# Editing a nanobody against a DNA ligase D phosphoesterase domain

The starting design was a 120-residue nanobody directed at a DNA ligase D 3'-phosphoesterase domain-containing protein from Pseudomonadota. Nothing was tested at the bench; all structures and effects on binding were predicted by a model.

Target sequence: MANKLAKYRAKRDFEKTQEPSGATAVRKAEYPRFVIQKHDASRLHYDLRLEHDGVFKSWAVTKGPSLNPKDKRLAVEVEDHPLDYGDFEGTIPKGEYGGGTVMLWDRGFWLPEGTDDIDAALRKGELKFVLAGDKLQGGWVLVRLKNDRDGSGKRNNWLLIKHKDDWSSSDGDAAVRKEKSVASGRTMQQIADGKGKAPTPFMLSGKHSGAKPDAVWHSNRSDKSASAPPAKKVTAKRKVASKKPGKAPIKKPAVKRVSAARRA

Starting nanobody: EVQLVESGGGLVQAGGSLRLSCAASGFTLSNSITTWYRQAPGKEREWVAAIANYDDTDYADSVKGRFTISRDNSKNTVYLQMNSLKPEDTAVYYCNVLDRLSSKSTSYYWGQGTQVTVSS

Numbering runs sequentially along each chain, without an antibody scheme.

The nanobody's Ile33 (CDR1) and Ala52 (CDR2) rested on target Tyr31 and Phe109. Its Asp56, Asp58 and Asp61 formed salt bridges with target Arg27, Arg107 and Lys197, respectively. In CDR3, Leu98 lay against target Leu111 and Val130, while Asn96 and Tyr108 joined framework Trp110 around target Trp167.

Every edit was made in the nanobody. Each variant was built on and compared with the template, the best design up to that point.

## Asparagine 53 to histidine and aspartate 56 to glutamate

This CDR2 variant was predicted to bind far less avidly than the template, and was dropped. His53 packed against target Glu30, which Asn53 had only grazed. Glu56 stayed against target Ala29 and Phe109 but lost the salt bridge to Arg27, and the pose shifted. The longer acid may have misplaced its charge, though the two edits were not separated.

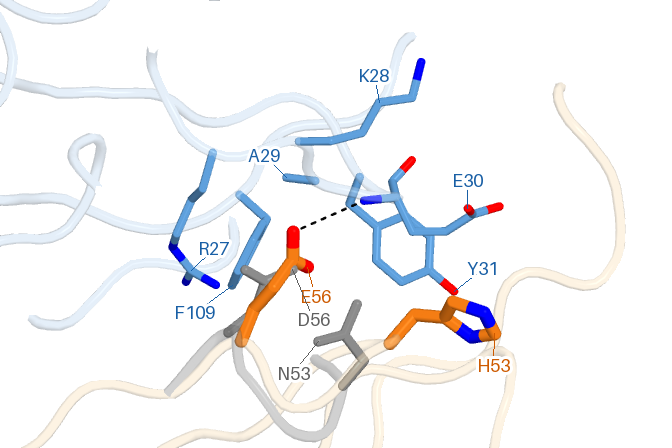
Asparagine 53 to histidine and aspartate 56 to glutamate near target Arg27, Glu30 and Phe109, with the old binder laid onto the new pose, old side chains gray, new ones orange and target residues blue. Here and below, any dashes link polar atoms that lie close in one sampled model; the text counts only contacts that most of the models share.

## Alanine 52 to leucine

The leucine 52 edit seemed to hurt predicted binding badly, and was discarded. Ala52 had sat against target Tyr31 and Phe109; with leucine, the model could not place the nanobody with confidence. A methyl group fits close to aromatic rings, and there was probably no room for a larger, branched side chain.

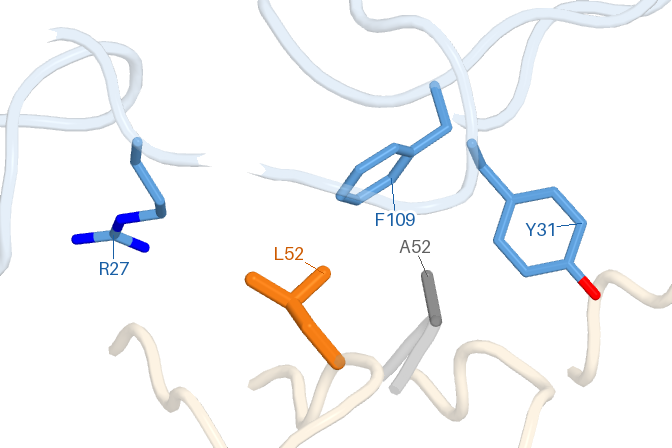
Alanine 52 to leucine, with target Arg27, Tyr31 and Phe109.

## Serine 32 to glycine

The computed binding verdict for glycine 32 was steady, and the template stayed unchanged. Both residues hydrogen-bonded to target Tyr31 through their backbone, which suggested that the serine side chain added little at this CDR1 position.

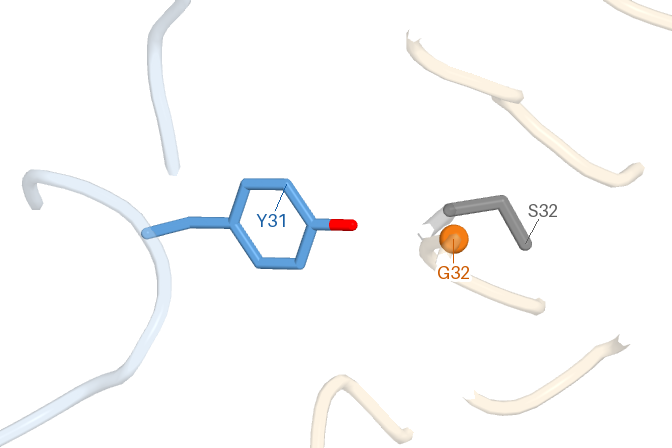
Serine 32 to glycine, with target Tyr31.

## Asparagine 96 to phenylalanine and serine 105 to arginine

With these CDR3 edits, predicted binding weakened sharply, and neither was kept. Phe96 retained the packing on target Trp167 and reached Ala132. Ser105 had brushed target Glu113, whereas Arg105 found no stable partner. The pose moved, giving hydrogen bonds from nanobody Tyr37 to the target Gly133 backbone and from Tyr108 to target Asp165. These gains left the large loss unexplained, and neither edit could be singled out.

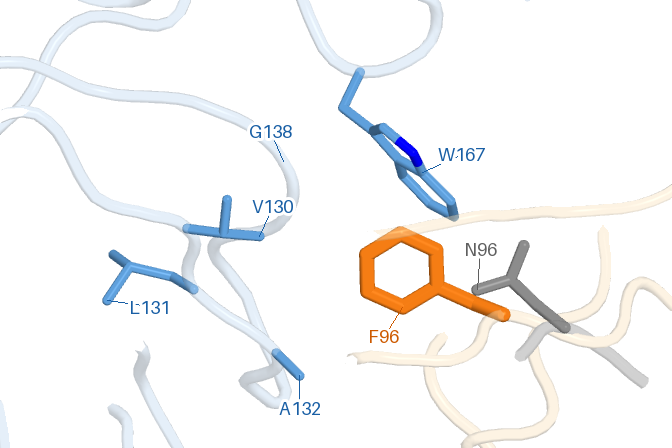
Asparagine 96 to phenylalanine, with target Val130, Ala132 and Trp167.

## Aspartate 55 to glutamate

The glutamate 55 variant was expected to bind more avidly, and became the template. This CDR2 residue made the same backbone hydrogen bond to target Arg27 before and after, so the contacts did not explain the gain. A longer acid might sit more favorably near the arginine, but no new salt bridge appeared.

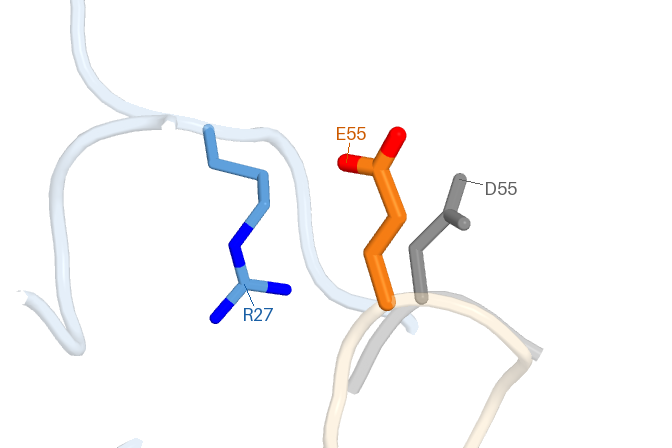
Aspartate 55 to glutamate, with target Arg27.

## Isoleucine 33 to glutamate

The glutamate 33 edit appeared to do great harm to modelled binding, and was rejected. Ile33 had nestled against target Tyr31, Phe109 and Ala132, and the variant yielded no reliable pose. Burying a carboxylate on this largely nonpolar patch would probably strip away its water without supplying a countercharge.

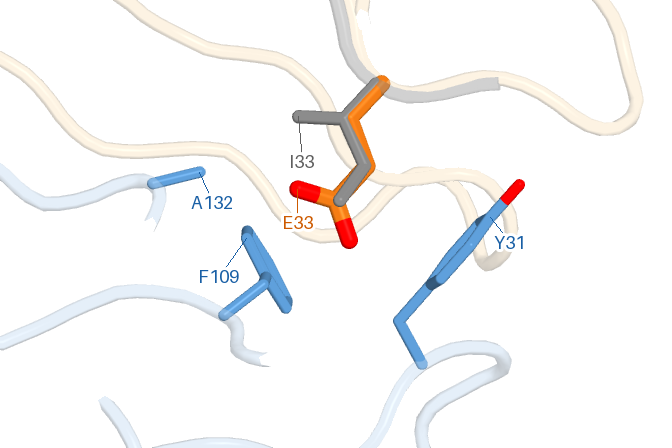
Isoleucine 33 to glutamate, with the variant laid onto the earlier design's pose beside target Tyr31, Phe109 and Ala132.

## Serine 32 to glycine and leucine 101 to glutamate

For this pair, the predicted verdict was improved binding, and both edits entered the template. Gly32 preserved the backbone bond to target Tyr31. In CDR3, Leu101 had lacked a consistent contact, while Glu101 came just within reach of target Arg263. As the pose adjusted, nanobody Ser103 settled on target Thr115 and Leu98 left target Val130.

Glycine alone had been neutral on an earlier template, hinting that an acid suited the target's basic tail. Glu101 was not tried alone, however.

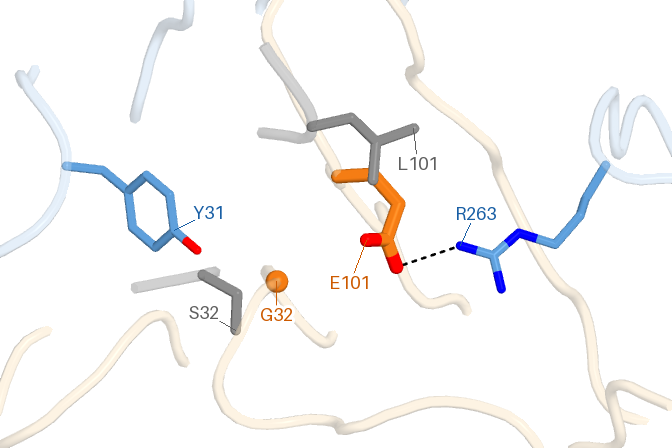
Serine 32 to glycine and leucine 101 to glutamate, with target Tyr31 and Arg263.

## Serine 107 to isoleucine

With isoleucine 107, computed binding weakened, so serine stayed. This CDR3 serine had lightly touched target Arg262 and Arg263; isoleucine made no lasting contact. In the shifted pose, nanobody Ser103 lost its hold on target Gly114 and Thr115, although Thr106 and Tyr108 gained hydrogen bonds to target Glu113 and Gly138, respectively. A bulky hydrocarbon may have suited these charged surroundings poorly.

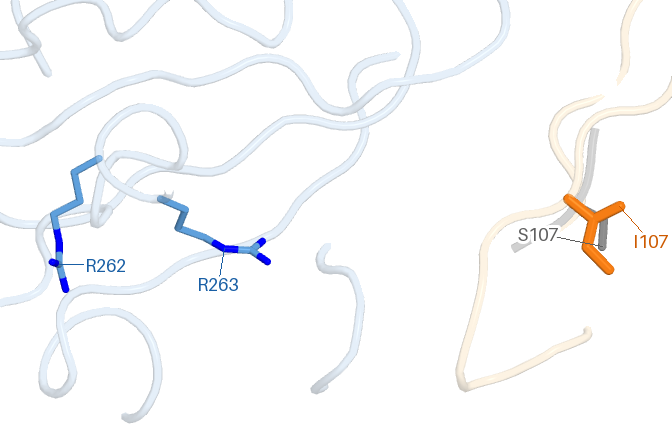
Serine 107 to isoleucine, with target Arg262 and Arg263.

## Asparagine 31 to glycine

The glycine 31 variant was predicted to bind about as well as the template, and was not carried forward. Its backbone still hydrogen-bonded to target Tyr31, although the pose moved and nanobody Leu98 came off target Leu111. As at position 32, the main chain seemed to supply what this part of CDR1 needed.

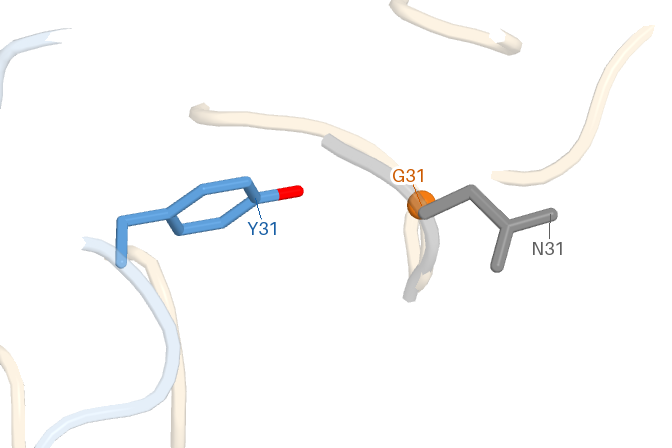
Nanobody asparagine 31 to glycine, with target Tyr31.

## Leucine 98 to asparagine

The asparagine 98 edit seemed to damage predicted binding severely, and was set aside. Leu98 had packed on target Leu111; Asn98 lay on Val130 instead. The nanobody repositioned, bringing its Ile33 onto target Leu111 and Ala132 but breaking hydrogen bonds from its Asn53 to target Glu30 and from its Arg100 to the target Pro112 backbone. A polar amide was probably a poor substitute for leucine between these aliphatic side chains.

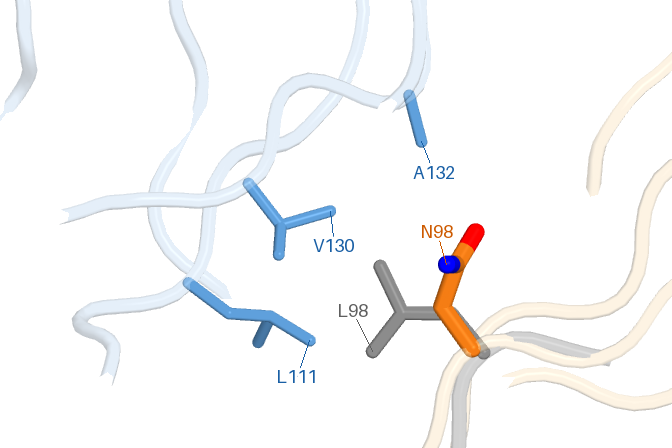
Leucine 98 to asparagine near target Leu111, Val130 and Ala132, with the old binder laid onto the new pose.

## Aspartate 56 to isoleucine and tyrosine 109 to arginine

The modelled verdict on this pair was worsened binding, and the template stood. Ile56 kept the packing on target Ala29 and Phe109 and added Phe202, but gave up the Arg27 salt bridge and a hydrogen bond to the Glu30 backbone. Nanobody Tyr109, in CDR3, had packed against and hydrogen-bonded to target Arg263; Arg109 held no partner, perhaps through charge repulsion. The pose also shifted. Both replacements of Asp56 had now lost the salt bridge, but each came with a second edit that could have caused the decline.

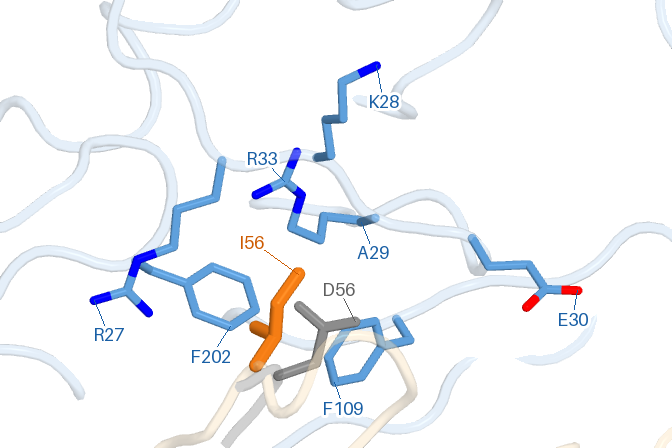
Aspartate 56 to isoleucine, with target Arg27, Ala29, Glu30, Phe109 and Phe202.

## Lysine 104 to glycine

With glycine 104, predicted binding improved, and this variant became the template. Lys104 had leaned on target Gly114, whereas glycine formed a backbone-to-backbone hydrogen bond with it, replacing the one from nanobody Ser103. In the new pose, nanobody Val2 reached target Val255, Ile33 met target Ala132, and Tyr37 hydrogen-bonded to target Trp167. Nanobody Leu98 and Arg100 both left target Leu111. Glycine's flexibility may have let CDR3 settle more comfortably against the target loop.

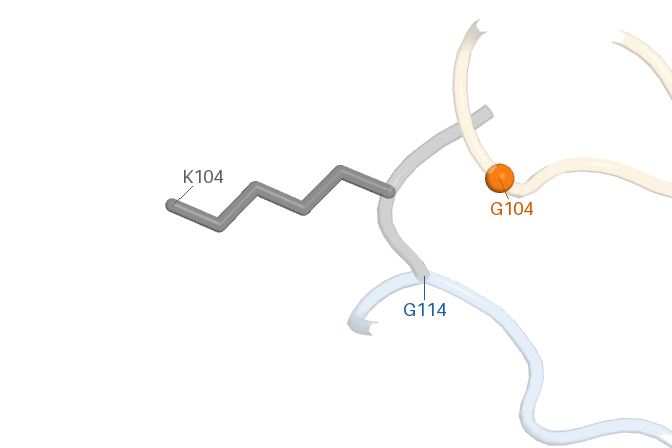
Lysine 104 to glycine, with target Gly114.

## Aspartate 58 to glycine and threonine 106 to tyrosine

This variant was expected to bind less avidly than the template, and was not retained. Gly58, in CDR2, lost the salt bridge to target Arg107 and the packing on Phe202. In CDR3, Thr106 had hydrogen-bonded to target Glu113 and paired backbones with Val258, while packing on Val130 and Val258. Tyr106 merely rested on Glu113 and Val130, and the pose shifted. Each edit removed polar anchoring, so either could have been responsible.

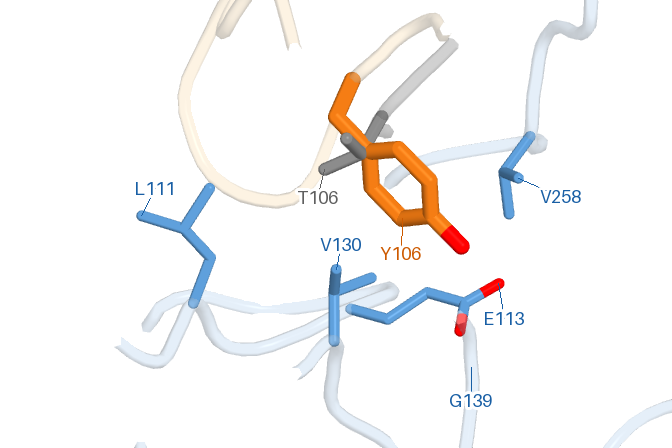
Threonine 106 to tyrosine, with target Leu111, Glu113, Val130 and Val258.

## Arginine 100 to threonine

The threonine 100 edit appeared to hurt computed binding greatly, and was abandoned. From CDR3, Arg100 had made salt bridges to target Glu113 and Asp116 and a hydrogen bond to the Pro112 backbone. Thr100 instead hydrogen-bonded to target Tyr31 and packed on it and Leu111. The pose moved, and nanobody Asn31 and Gly32 lost their backbone bonds to that tyrosine. The acidic loop apparently needed the reach and positive charge that threonine lacked.

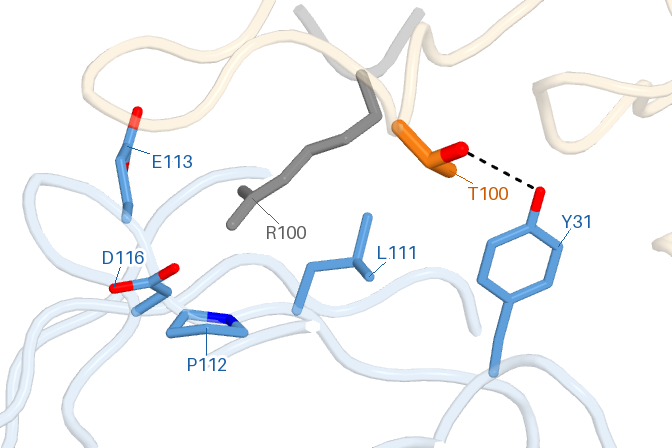
Arginine 100 to threonine, with target Tyr31, Leu111, Pro112, Glu113 and Asp116.

## Tyrosine 59 to leucine and threonine 106 to aspartate

The predicted verdict here was much worse binding, and both edits were discarded. Tyr59, in CDR2, had only skimmed target Val182, and leucine made no persistent contact. Asp106 lost all of threonine's interactions and just grazed target Arg257. In the altered pose, nanobody Val2 and Tyr94 came away from target Val255 and Lys251, respectively. Like tyrosine, aspartate failed to reproduce threonine's hydrogen bonds, and Glu113 on the target may also have repelled it. A contribution from Leu59 could not be excluded.

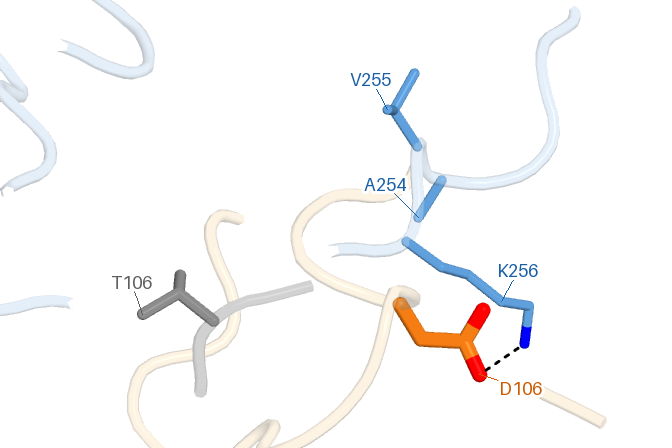
Threonine 106 to aspartate near target Ala254, Val255 and Lys256, with the old binder laid onto the new pose.

## The final design

The best design carried four edits: serine 32 to glycine, aspartate 55 to glutamate, leucine 101 to glutamate and lysine 104 to glycine. It was predicted to bind far better than the starting nanobody, with a confidently modelled interface.

Final nanobody: EVQLVESGGGLVQAGGSLRLSCAASGFTLSNGITTWYRQAPGKEREWVAAIANYEDTDYADSVKGRFTISRDNSKNTVYLQMNSLKPEDTAVYYCNVLDRESSGSTSYYWGQGTQVTVSS

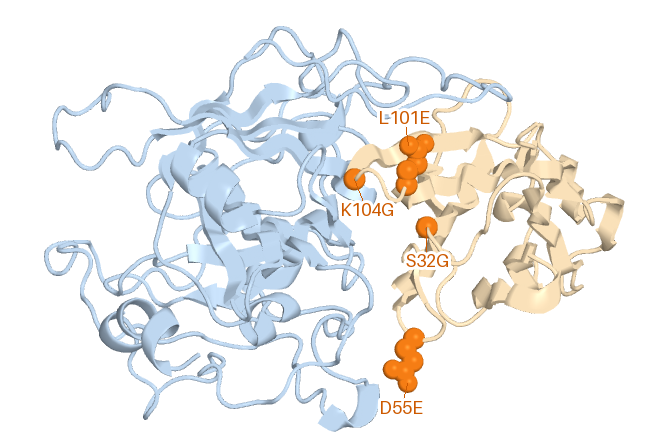
The whole final complex, with the target pale blue, the nanobody pale orange and side chains that differ from the start as orange spheres.

## What this target wants from a binder

The predictions favored nonpolar residues of the right size at the core: Ile33 and a small Ala52 against target Tyr31 and Phe109, and Leu98 against target Val130 and Ala132. Nanobody Asn96, Tyr108 and Trp110 stayed packed around target Trp167.

Around this core, they favored complementary charges, most clearly Arg100 facing target Glu113 and Asp116. The nanobody's Asp56, Asp58, Asp61 and Glu101 paired with target Arg27, Arg107, Lys197 and Arg257, respectively, though their individual worth was not established. Glutamate was preferred over aspartate at position 55.

In CDR3, they favored a flexible Gly104 beside target Gly114, a small polar Ser107 by target Arg257, and, less certainly, Thr106 linking target Glu113 and Val258. Nanobody positions 31 and 32 bonded through their backbone and each tolerated glycine.

The edits to avoid, by these predictions, were added bulk at 52, an acid at 33, a polar residue at 98, a short neutral one at 100 and a bulky hydrophobic one at 107.